Interviewer: How does a nanobody grip strands that mix charged side chains, hydrophobic patches and exposed backbone? That is the problem posed by this bacterial DUF2442 domain-containing protein.

The target is: MYYEIVEAKYLKNYLVEVKFQDGKSGIVNLEEYKNKGGVFSKFNDPGFFKNVKLNKEFGVLTWDGEIDIAPETIYSLAIGEPLPDWMQKDVGNEVA

The starting nanobody is: EVQLVESGGRLVRTGGSLRLSCAASGSISGIKVVGWFRQAPGKEREVVALIHIISGVTDHADFVKGRFTISRDNAKNTVYLQMNSLKPEDTAVYYCAAKEIFEPFGYWGQGTQVTVSS

Predicted complex (target, then binder):
Amino acid sequence: MYYEIVEAKYLKNYLVEVKFQDGKSGIVNLEEYKNKGGVFSKFNDPGFFKNVKLNKEFGVLTWDGEIDIAPETIYSLAIGEPLPDWMQKDVGNEVA
Amino acid sequence: EVQLVESGGRLVRTGGSLRLSCAASGSISGIKVVGWFRQAPGKEREVVALIHIISGVTDHADFVKGRFTISRDNAKNTVYLQMNSLKPEDTAVYYCAAKEIFEPFGYWGQGTQVTVSS
Repeated sequence: MYYEIVEAKYLKNYLVEVKFQDGKSGIVNLEEYKNKGGVFSKFNDPGFFKNVKLNKEFGVLTWDGEIDIAPETIYSLAIGEPLPDWMQKDVGNEVA
Repeated sequence: EVQLVESGGRLVRTGGSLRLSCAASGSISGIKVVGWFRQAPGKEREVVALIHIISGVTDHADFVKGRFTISRDNAKNTVYLQMNSLKPEDTAVYYCAAKEIFEPFGYWGQGTQVTVSS
């Protein structure tokens, strides 16, 4: 899956440098996540956010092994491409 | 070899505005991230703002949010720092620095002095 993250490094504040399976690389800014509530409220602690790690088995950014963000979302934010339509549609969560 | 040249630093009054420029030349094809740093007398150098020059992703330090804006003009290989609502606490030497992804900042300009008078 080309959204898999193969390399990641904390840069500063809410910036993480990332490289994807397709060879593209960039920087994601995750600052707005501190305001999303729930488990993401932990991002208001800079020491917590700085401990971002790459889960190499699944190719995702993870915090404390308990918080991750969909790699497709990271790809869109870091590379600047919009999310694919199938990720934005309700087709996957509609009850038949 | 990468060369970074800052310009635009001068004396300004509190509340004033100033734009700094960082012109890059040389072997710059690997440079992906440019930042503005500053160092006041007796203090450690601190990051002011960063930009990923390809995508335009930016970050600004909390102490300058709403007042300073980093931007780029890739056709001129130049990065800017627009500084508004300047305060005496912004008095420092401002440095432009550059890096490749996953590397530390390894390329630095000589700095430009910004002095904000009361």

Designer: Every structure and binding change here is computed from predicted interfaces, not measured. Numbering runs sequentially along each chain, not by an antibody scheme. Initially, the binder's CDR3 lies against target strand residues including K9 and E17, CDR2 meets target K12 and N13, and CDR1 touches target I27. Each candidate is built on, and compared with, the best design so far.

Interviewer: Would V57→I, K99→R and F102→Y make a stronger or weaker candidate?

Designer: Much weaker, the prediction says. In CDR3, K99 forms a salt bridge with target E17, and F102 lies across target E7 to K9 and E17 to K19. V57 in CDR2 only grazes the surface. No reliable pose emerges, and this candidate alone cannot apportion blame.

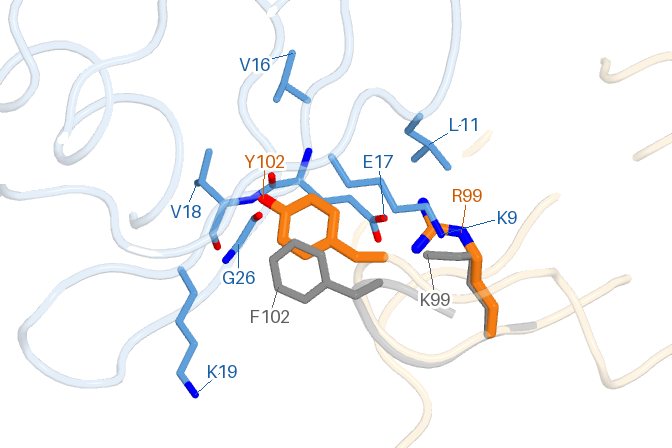
F102→Y and K99→R are overlaid on the earlier pose near target K9, L11 and E17, with old side chains gray, new ones orange and target residues blue. These views use one predicted model apiece and draw its polar contacts as dashes; the text counts only contacts that most of the models share.

Interviewer: Up, down or flat: how do L50→Q, H52→L and F102→K affect binding?

Designer: Sharply down, as modelled. In CDR2, L50 rests on target L11 and K12, while H52 skims target G26 and I27. The new arrangement is uncertain, but making positions 50 and 102 polar plausibly sacrifices hydrophobic packing.

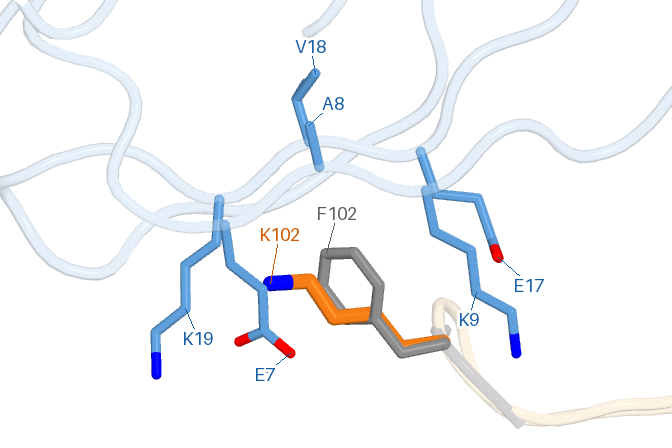
F102→K is overlaid on the earlier pose near target K9, E17 and K19.

Interviewer: Sort F102→Y alone: stronger binder, weaker binder or no change?

Designer: A far weaker predicted binder. Besides packing its ring, F102 makes backbone hydrogen bonds with target K9 and E17. Tyrosine adds only a hydroxyl, yet cannot be confidently placed, suggesting that the site lacks room or a partner for that group.

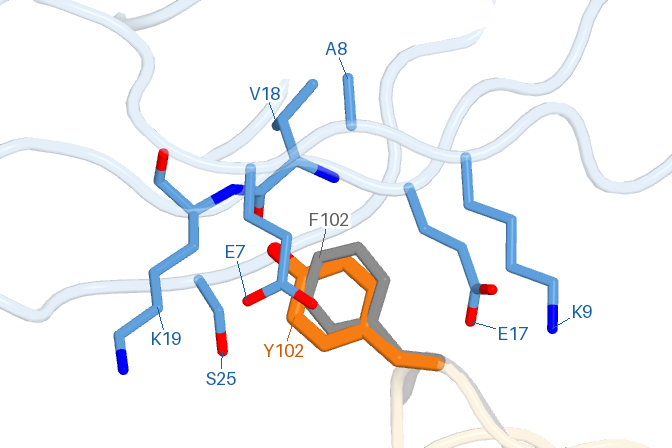
F102→Y is overlaid on the earlier pose near target E7, E17 and V18.

Interviewer: Is a candidate with H52→L, T58→N and D59→E stronger or weaker?

Designer: Weaker, by prediction. In CDR2, T58 makes a backbone hydrogen bond with target N29, while D59 pairs with target K12 and hydrogen-bonds to N13. Glutamate's extra length may spoil that geometry, though there is no dependable pose and the mutations come together.

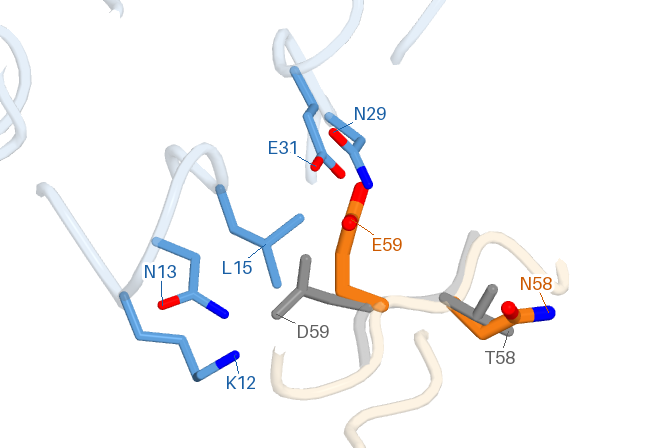
D59→E and T58→N are overlaid on the earlier pose near target K12, N13 and N29.

Interviewer: Does F102→R send binding up, down or nowhere?

Designer: Far down, in the calculation. Arginine might seem suited to target E7 and E17, but it yields no convincing pose. The ring probably exploits the nonpolar portions of those residues, which a charged group would suit poorly.

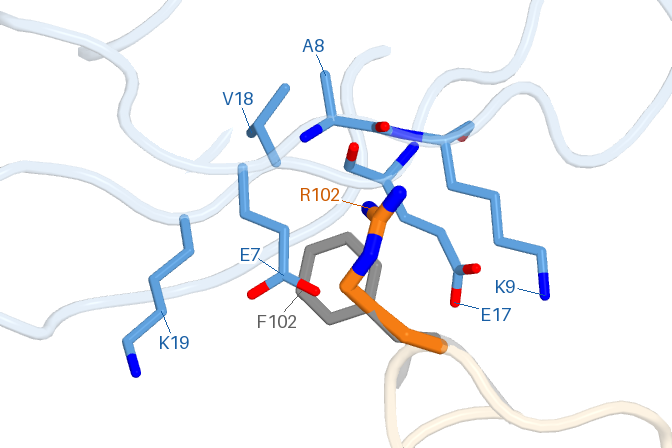
F102→R is overlaid on the earlier pose near target E7, E17 and K19.

Interviewer: Which bin takes S55→D: stronger, weaker or unchanged?

Designer: Much weaker, as predicted binding goes. This CDR2 serine only brushes target A78, and the aspartate variant has no trustworthy placement. So light a contact does not explain the loss.

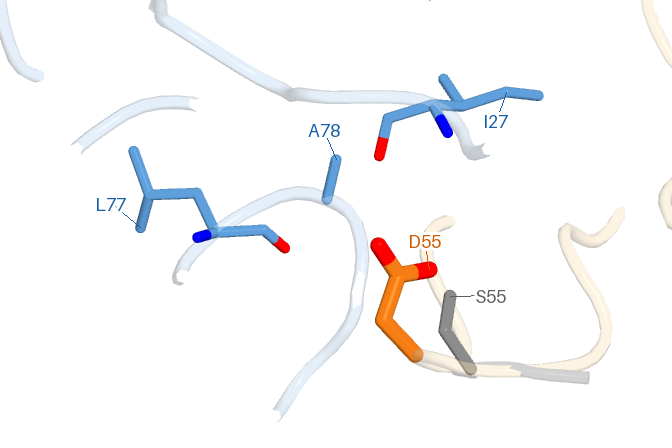
S55→D is shown with target I27, L77 and A78.

Interviewer: Would K32→N bind more strongly or more weakly?

Designer: More strongly, the model suggests, making this the best design so far. Neither residue at this CDR1 position touches the target steadily. The mutation removes a positive charge, but the contacts offer no explanation.

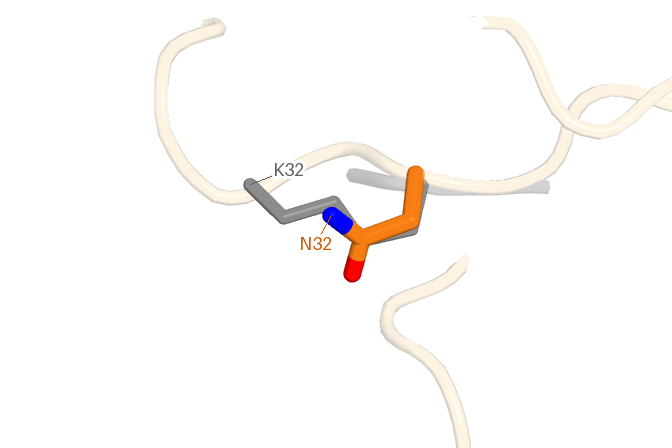
K32→N is shown with no target residue close enough to draw.

Interviewer: Up, down or flat for D59→S?

Designer: Steeply down, by prediction. Aspartate forms a salt bridge with target K12, hydrogen-bonds to N13 and rests against L15. Serine leaves the pose unresolved. Losing those interactions may outweigh any relief from the like charge of nearby target E31.

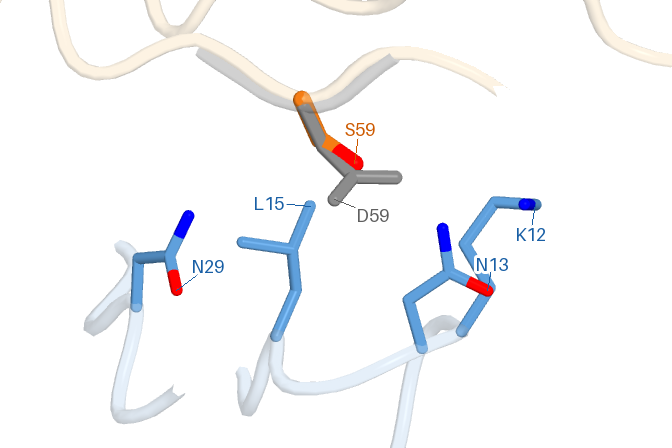
D59→S is overlaid on the earlier pose near target K12, N13 and L15.

Interviewer: How would you sort H52→D, T58→A and I101→M: stronger, weaker or unchanged?

Designer: A stronger predicted binder, so all are carried forward. D52 keeps histidine's packing against target I27 and adds a hydrogen bond to its backbone. A58 retains the backbone bond with target N29, and M101 in CDR3 covers the same residues as isoleucine. The new bond may help, although no mutation is isolated, and binder D59 loses its salt bridge with target K12.

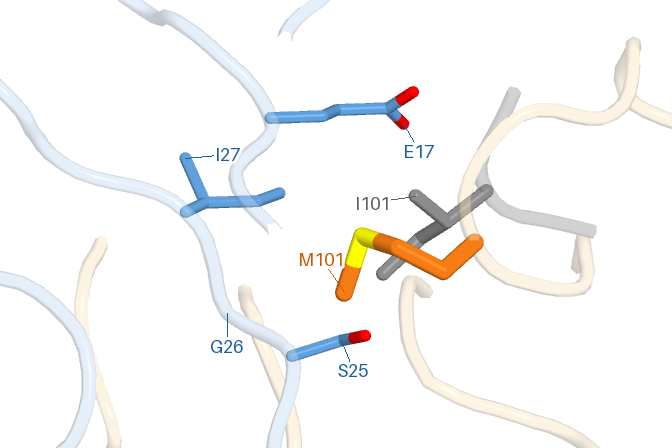
I101→M is shown with target E17, S25, G26 and I27.

Interviewer: Stronger or weaker with V57→L, M101→Q and F102→L?

Designer: Weaker, it seems from the model. Position 57 shifts from target I27 to L15, Q101 trades broad packing for a hydrogen bond to target S25, and L102 loses target A8, K9 and V18. Binder A58 also loses its backbone bond. Reduced CDR3 packing is a plausible cause.

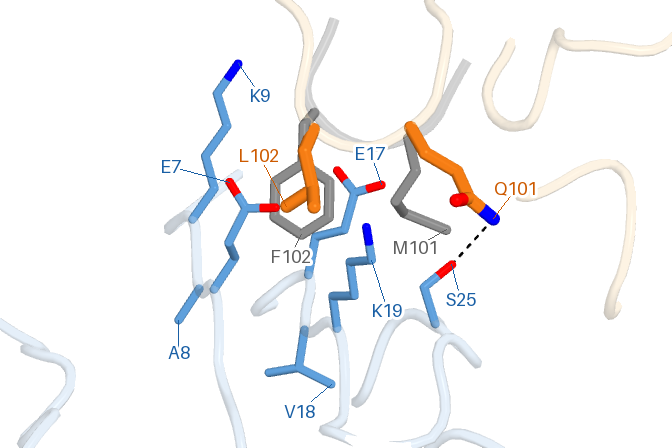
F102→L and M101→Q are shown with target E7, E17, K19 and S25.

Interviewer: Is binding up, down or flat with N32→R, S55→G and M101→I?

Designer: Up, as computed, and this becomes the best design so far. Where asparagine has no steady contact, R32 hydrogen-bonds to target S25, including its backbone. G55 gives up glancing contacts with target A78 and I79, while I101 keeps target E17, S25 and G26 but loses I27.

Elsewhere, binder L50 gains packing against target K12, and F102 regains its backbone bond with target K9. Binder V33 and V57 ease off target I27, and D52 loses its hydrogen bond there. Arginine's reach may contribute, but the credit cannot be separated.

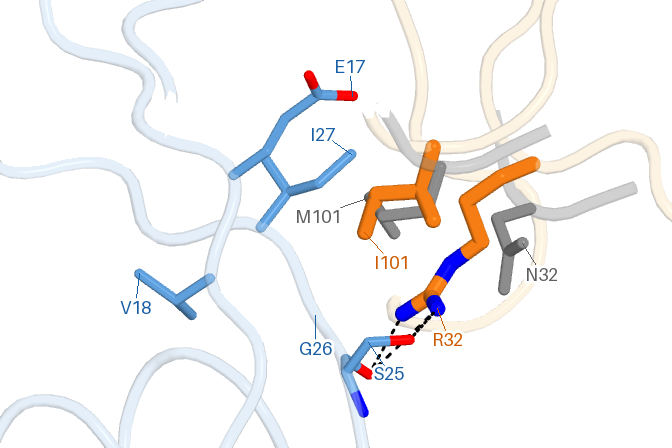
M101→I and N32→R are shown with target E17, S25, G26 and I27.

Interviewer: Choose a bin for V57→A, D59→L and F102→A: stronger, weaker or unchanged?

Designer: Far weaker, the model indicates. V57 is peripheral, but leucine cannot reproduce an aspartate side chain's hydrogen bonding near target N13, and alanine removes the ring spanning the strands. No credible pose remains, perhaps reflecting both losses.

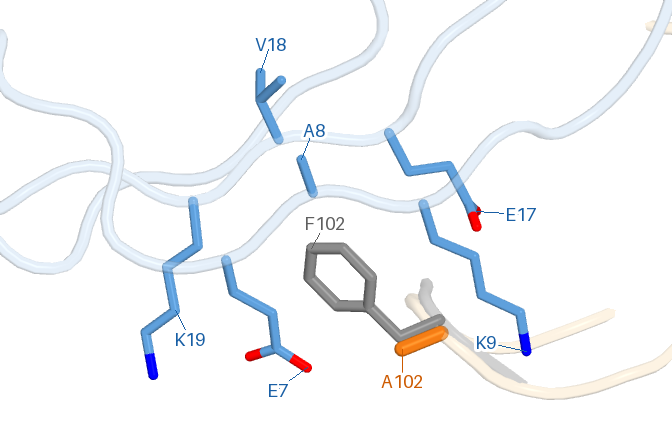
F102→A is overlaid on the earlier pose near target A8, K9 and V18.

Interviewer: Would V33→P, I101→V and F102→M make a stronger or weaker candidate?

Designer: Much weaker, by calculation. P33 in CDR1 settles against target I27, which valine only grazes. However, V101 loses target G26, and M102 loses packing with target K9 and K19 along with the K9 backbone bond. Flexible methionine apparently substitutes poorly for a flat ring, though the other mutations may contribute.

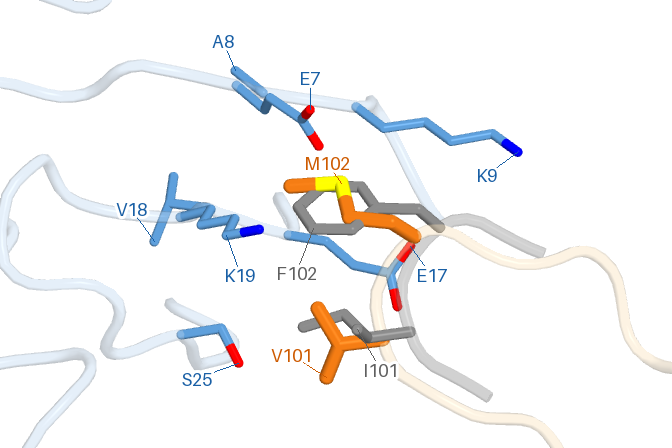
F102→M and I101→V are shown with target K9, E17, K19 and S25.

Interviewer: Answer up, down or flat for D59→Q, I101→Y and F102→I.

Designer: Down by a lot, in the prediction. These remove the charge beside target N13, add bulk near target S25 and G26, and replace the strand-covering ring with a branched chain. CDR3 may fit poorly, but the pose is too uncertain to tell.

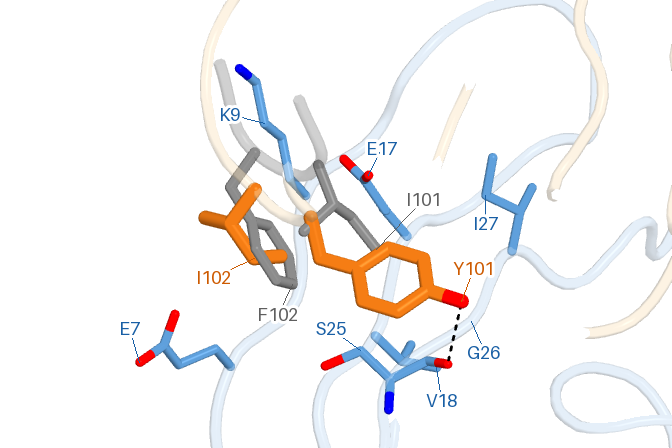
F102→I and I101→Y are shown with target K9, E17, S25 and G26.

Interviewer: Where do R32→T, D59→Q and F102→G belong: stronger, weaker or unchanged?

Designer: Among the far weaker predicted binders. Threonine probably cannot reach target S25 as arginine does, glutamine alters the partner for target N13, and glycine leaves no side chain against the strands. Without a settled pose, these remain inferences.

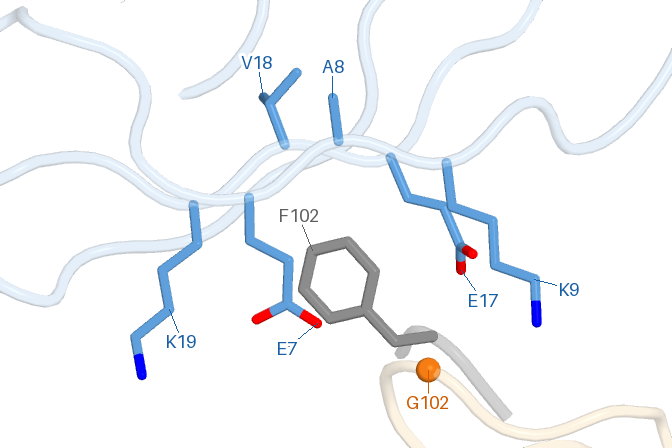
F102→G is overlaid on the earlier pose near target K9, E17 and V18.

Interviewer: Is the candidate with V57→A, D59→S and F102→L stronger or weaker?

Designer: Weaker, the model suggests. A57 remains peripheral. S59 keeps the hydrogen bond to target N13 and adds contact with K12, while binder H60 gains a backbone bond to N13. But L102 loses target V18, K19 and the K9 backbone bond, which may outweigh those additions.

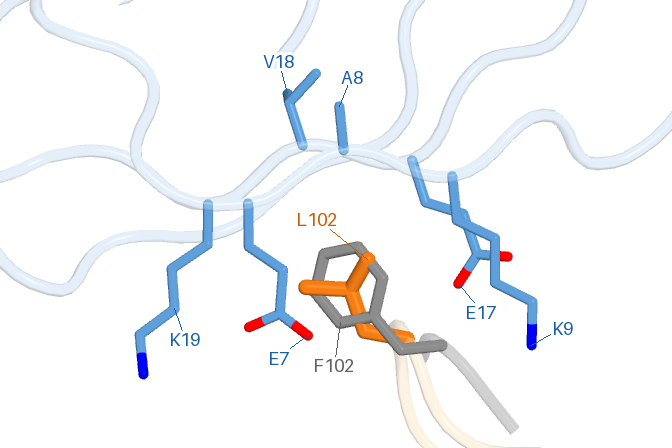
F102→L is shown with target K9, E17, V18 and K19.

Interviewer: Up, down or flat for V33→W?

Designer: Far down, as modelled. Valine only skims target L11, E17 and I27, whereas tryptophan presses against L11, L15 and I27 and hydrogen-bonds to E17. Binder R32 also gains target I27, but binder L50 loses target L11. Despite the added contacts, the large ring may disturb how its neighbours sit.

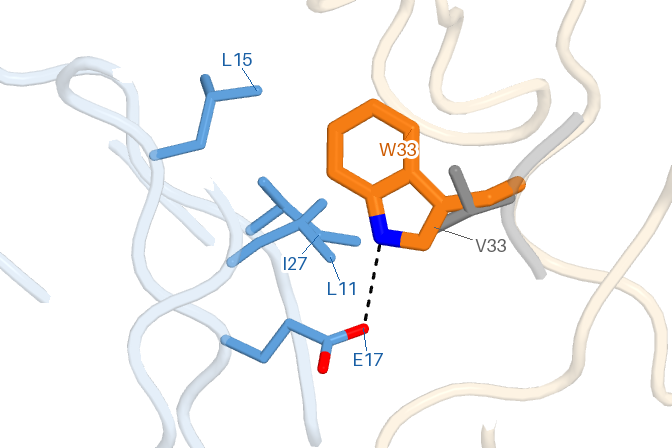
V33→W is shown with target L11, L15, E17 and I27.

Interviewer: Sort D52→W, V57→L and F102→K: stronger, weaker or unchanged?

Designer: Much weaker, by prediction. Tryptophan adds bulk where D52 meets target I27, leucine enlarges a marginal residue, and lysine puts charge where the ring lies beside target K9 and K19. No reliable pose results, and both crowding and lost ring packing are possible causes.

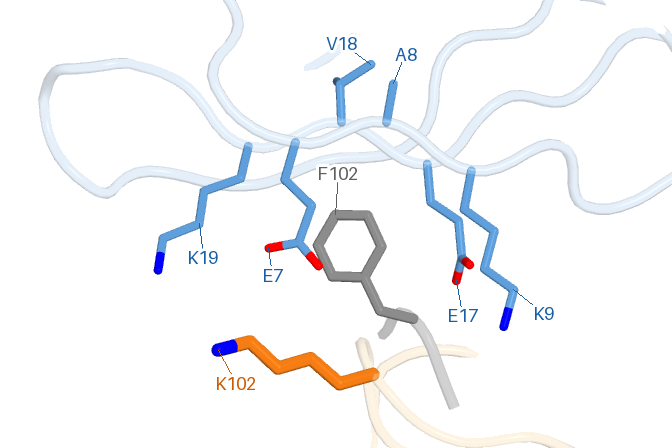
F102→K is overlaid on the earlier pose near target E7, K9 and K19.

Interviewer: Which candidate ranks best overall?

Designer: The one differing from the start by K32→R, H52→D, S55→G and T58→A. Its predicted binding is far better than the starting nanobody's, with moderate confidence in the interface.

Its sequence is: EVQLVESGGRLVRTGGSLRLSCAASGSISGIRVVGWFRQAPGKEREVVALIDIIGGVADHADFVKGRFTISRDNAKNTVYLQMNSLKPEDTAVYYCAAKEIFEPFGYWGQGTQVTVSS

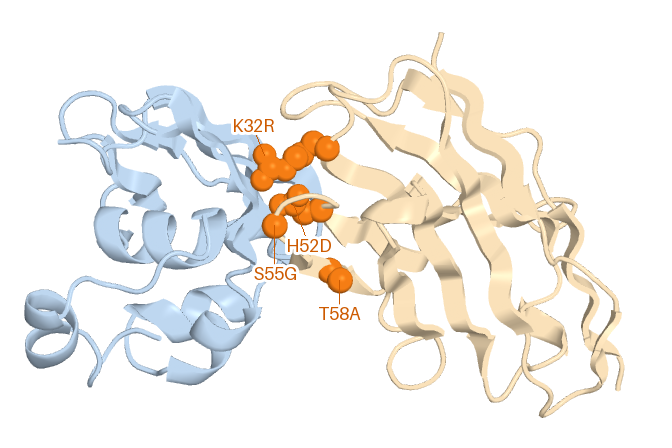
The whole final complex shows the target in pale blue and the binder in pale orange, with side chains that differ from the start as orange spheres.

Interviewer: What does this target want from a binder?

Designer: The predictions favor phenylalanine at binder position 102, lying across the strands with backbone bonds to target K9 and E17. Every candidate replacing it falls behind, though only tyrosine and arginine are tested alone. Beside it, the favored design has hydrophobic I101 and a positive K99 paired with target E17.

In CDR2, the predictions favor short, acidic D59 beside target N13 and retain L50 against target L11 and K12. From the framework, V47 rests on target K12 and K65 pairs with target E31. A long hydrogen-bond donor at 32, aspartate at 52 and small residues at 55 and 58 are supported only in combination. The things to avoid are a hydroxyl or positive charge at 102, aspartate at 55, serine alone at 59, and tryptophan's bulk at 33, even though it touches more of the target.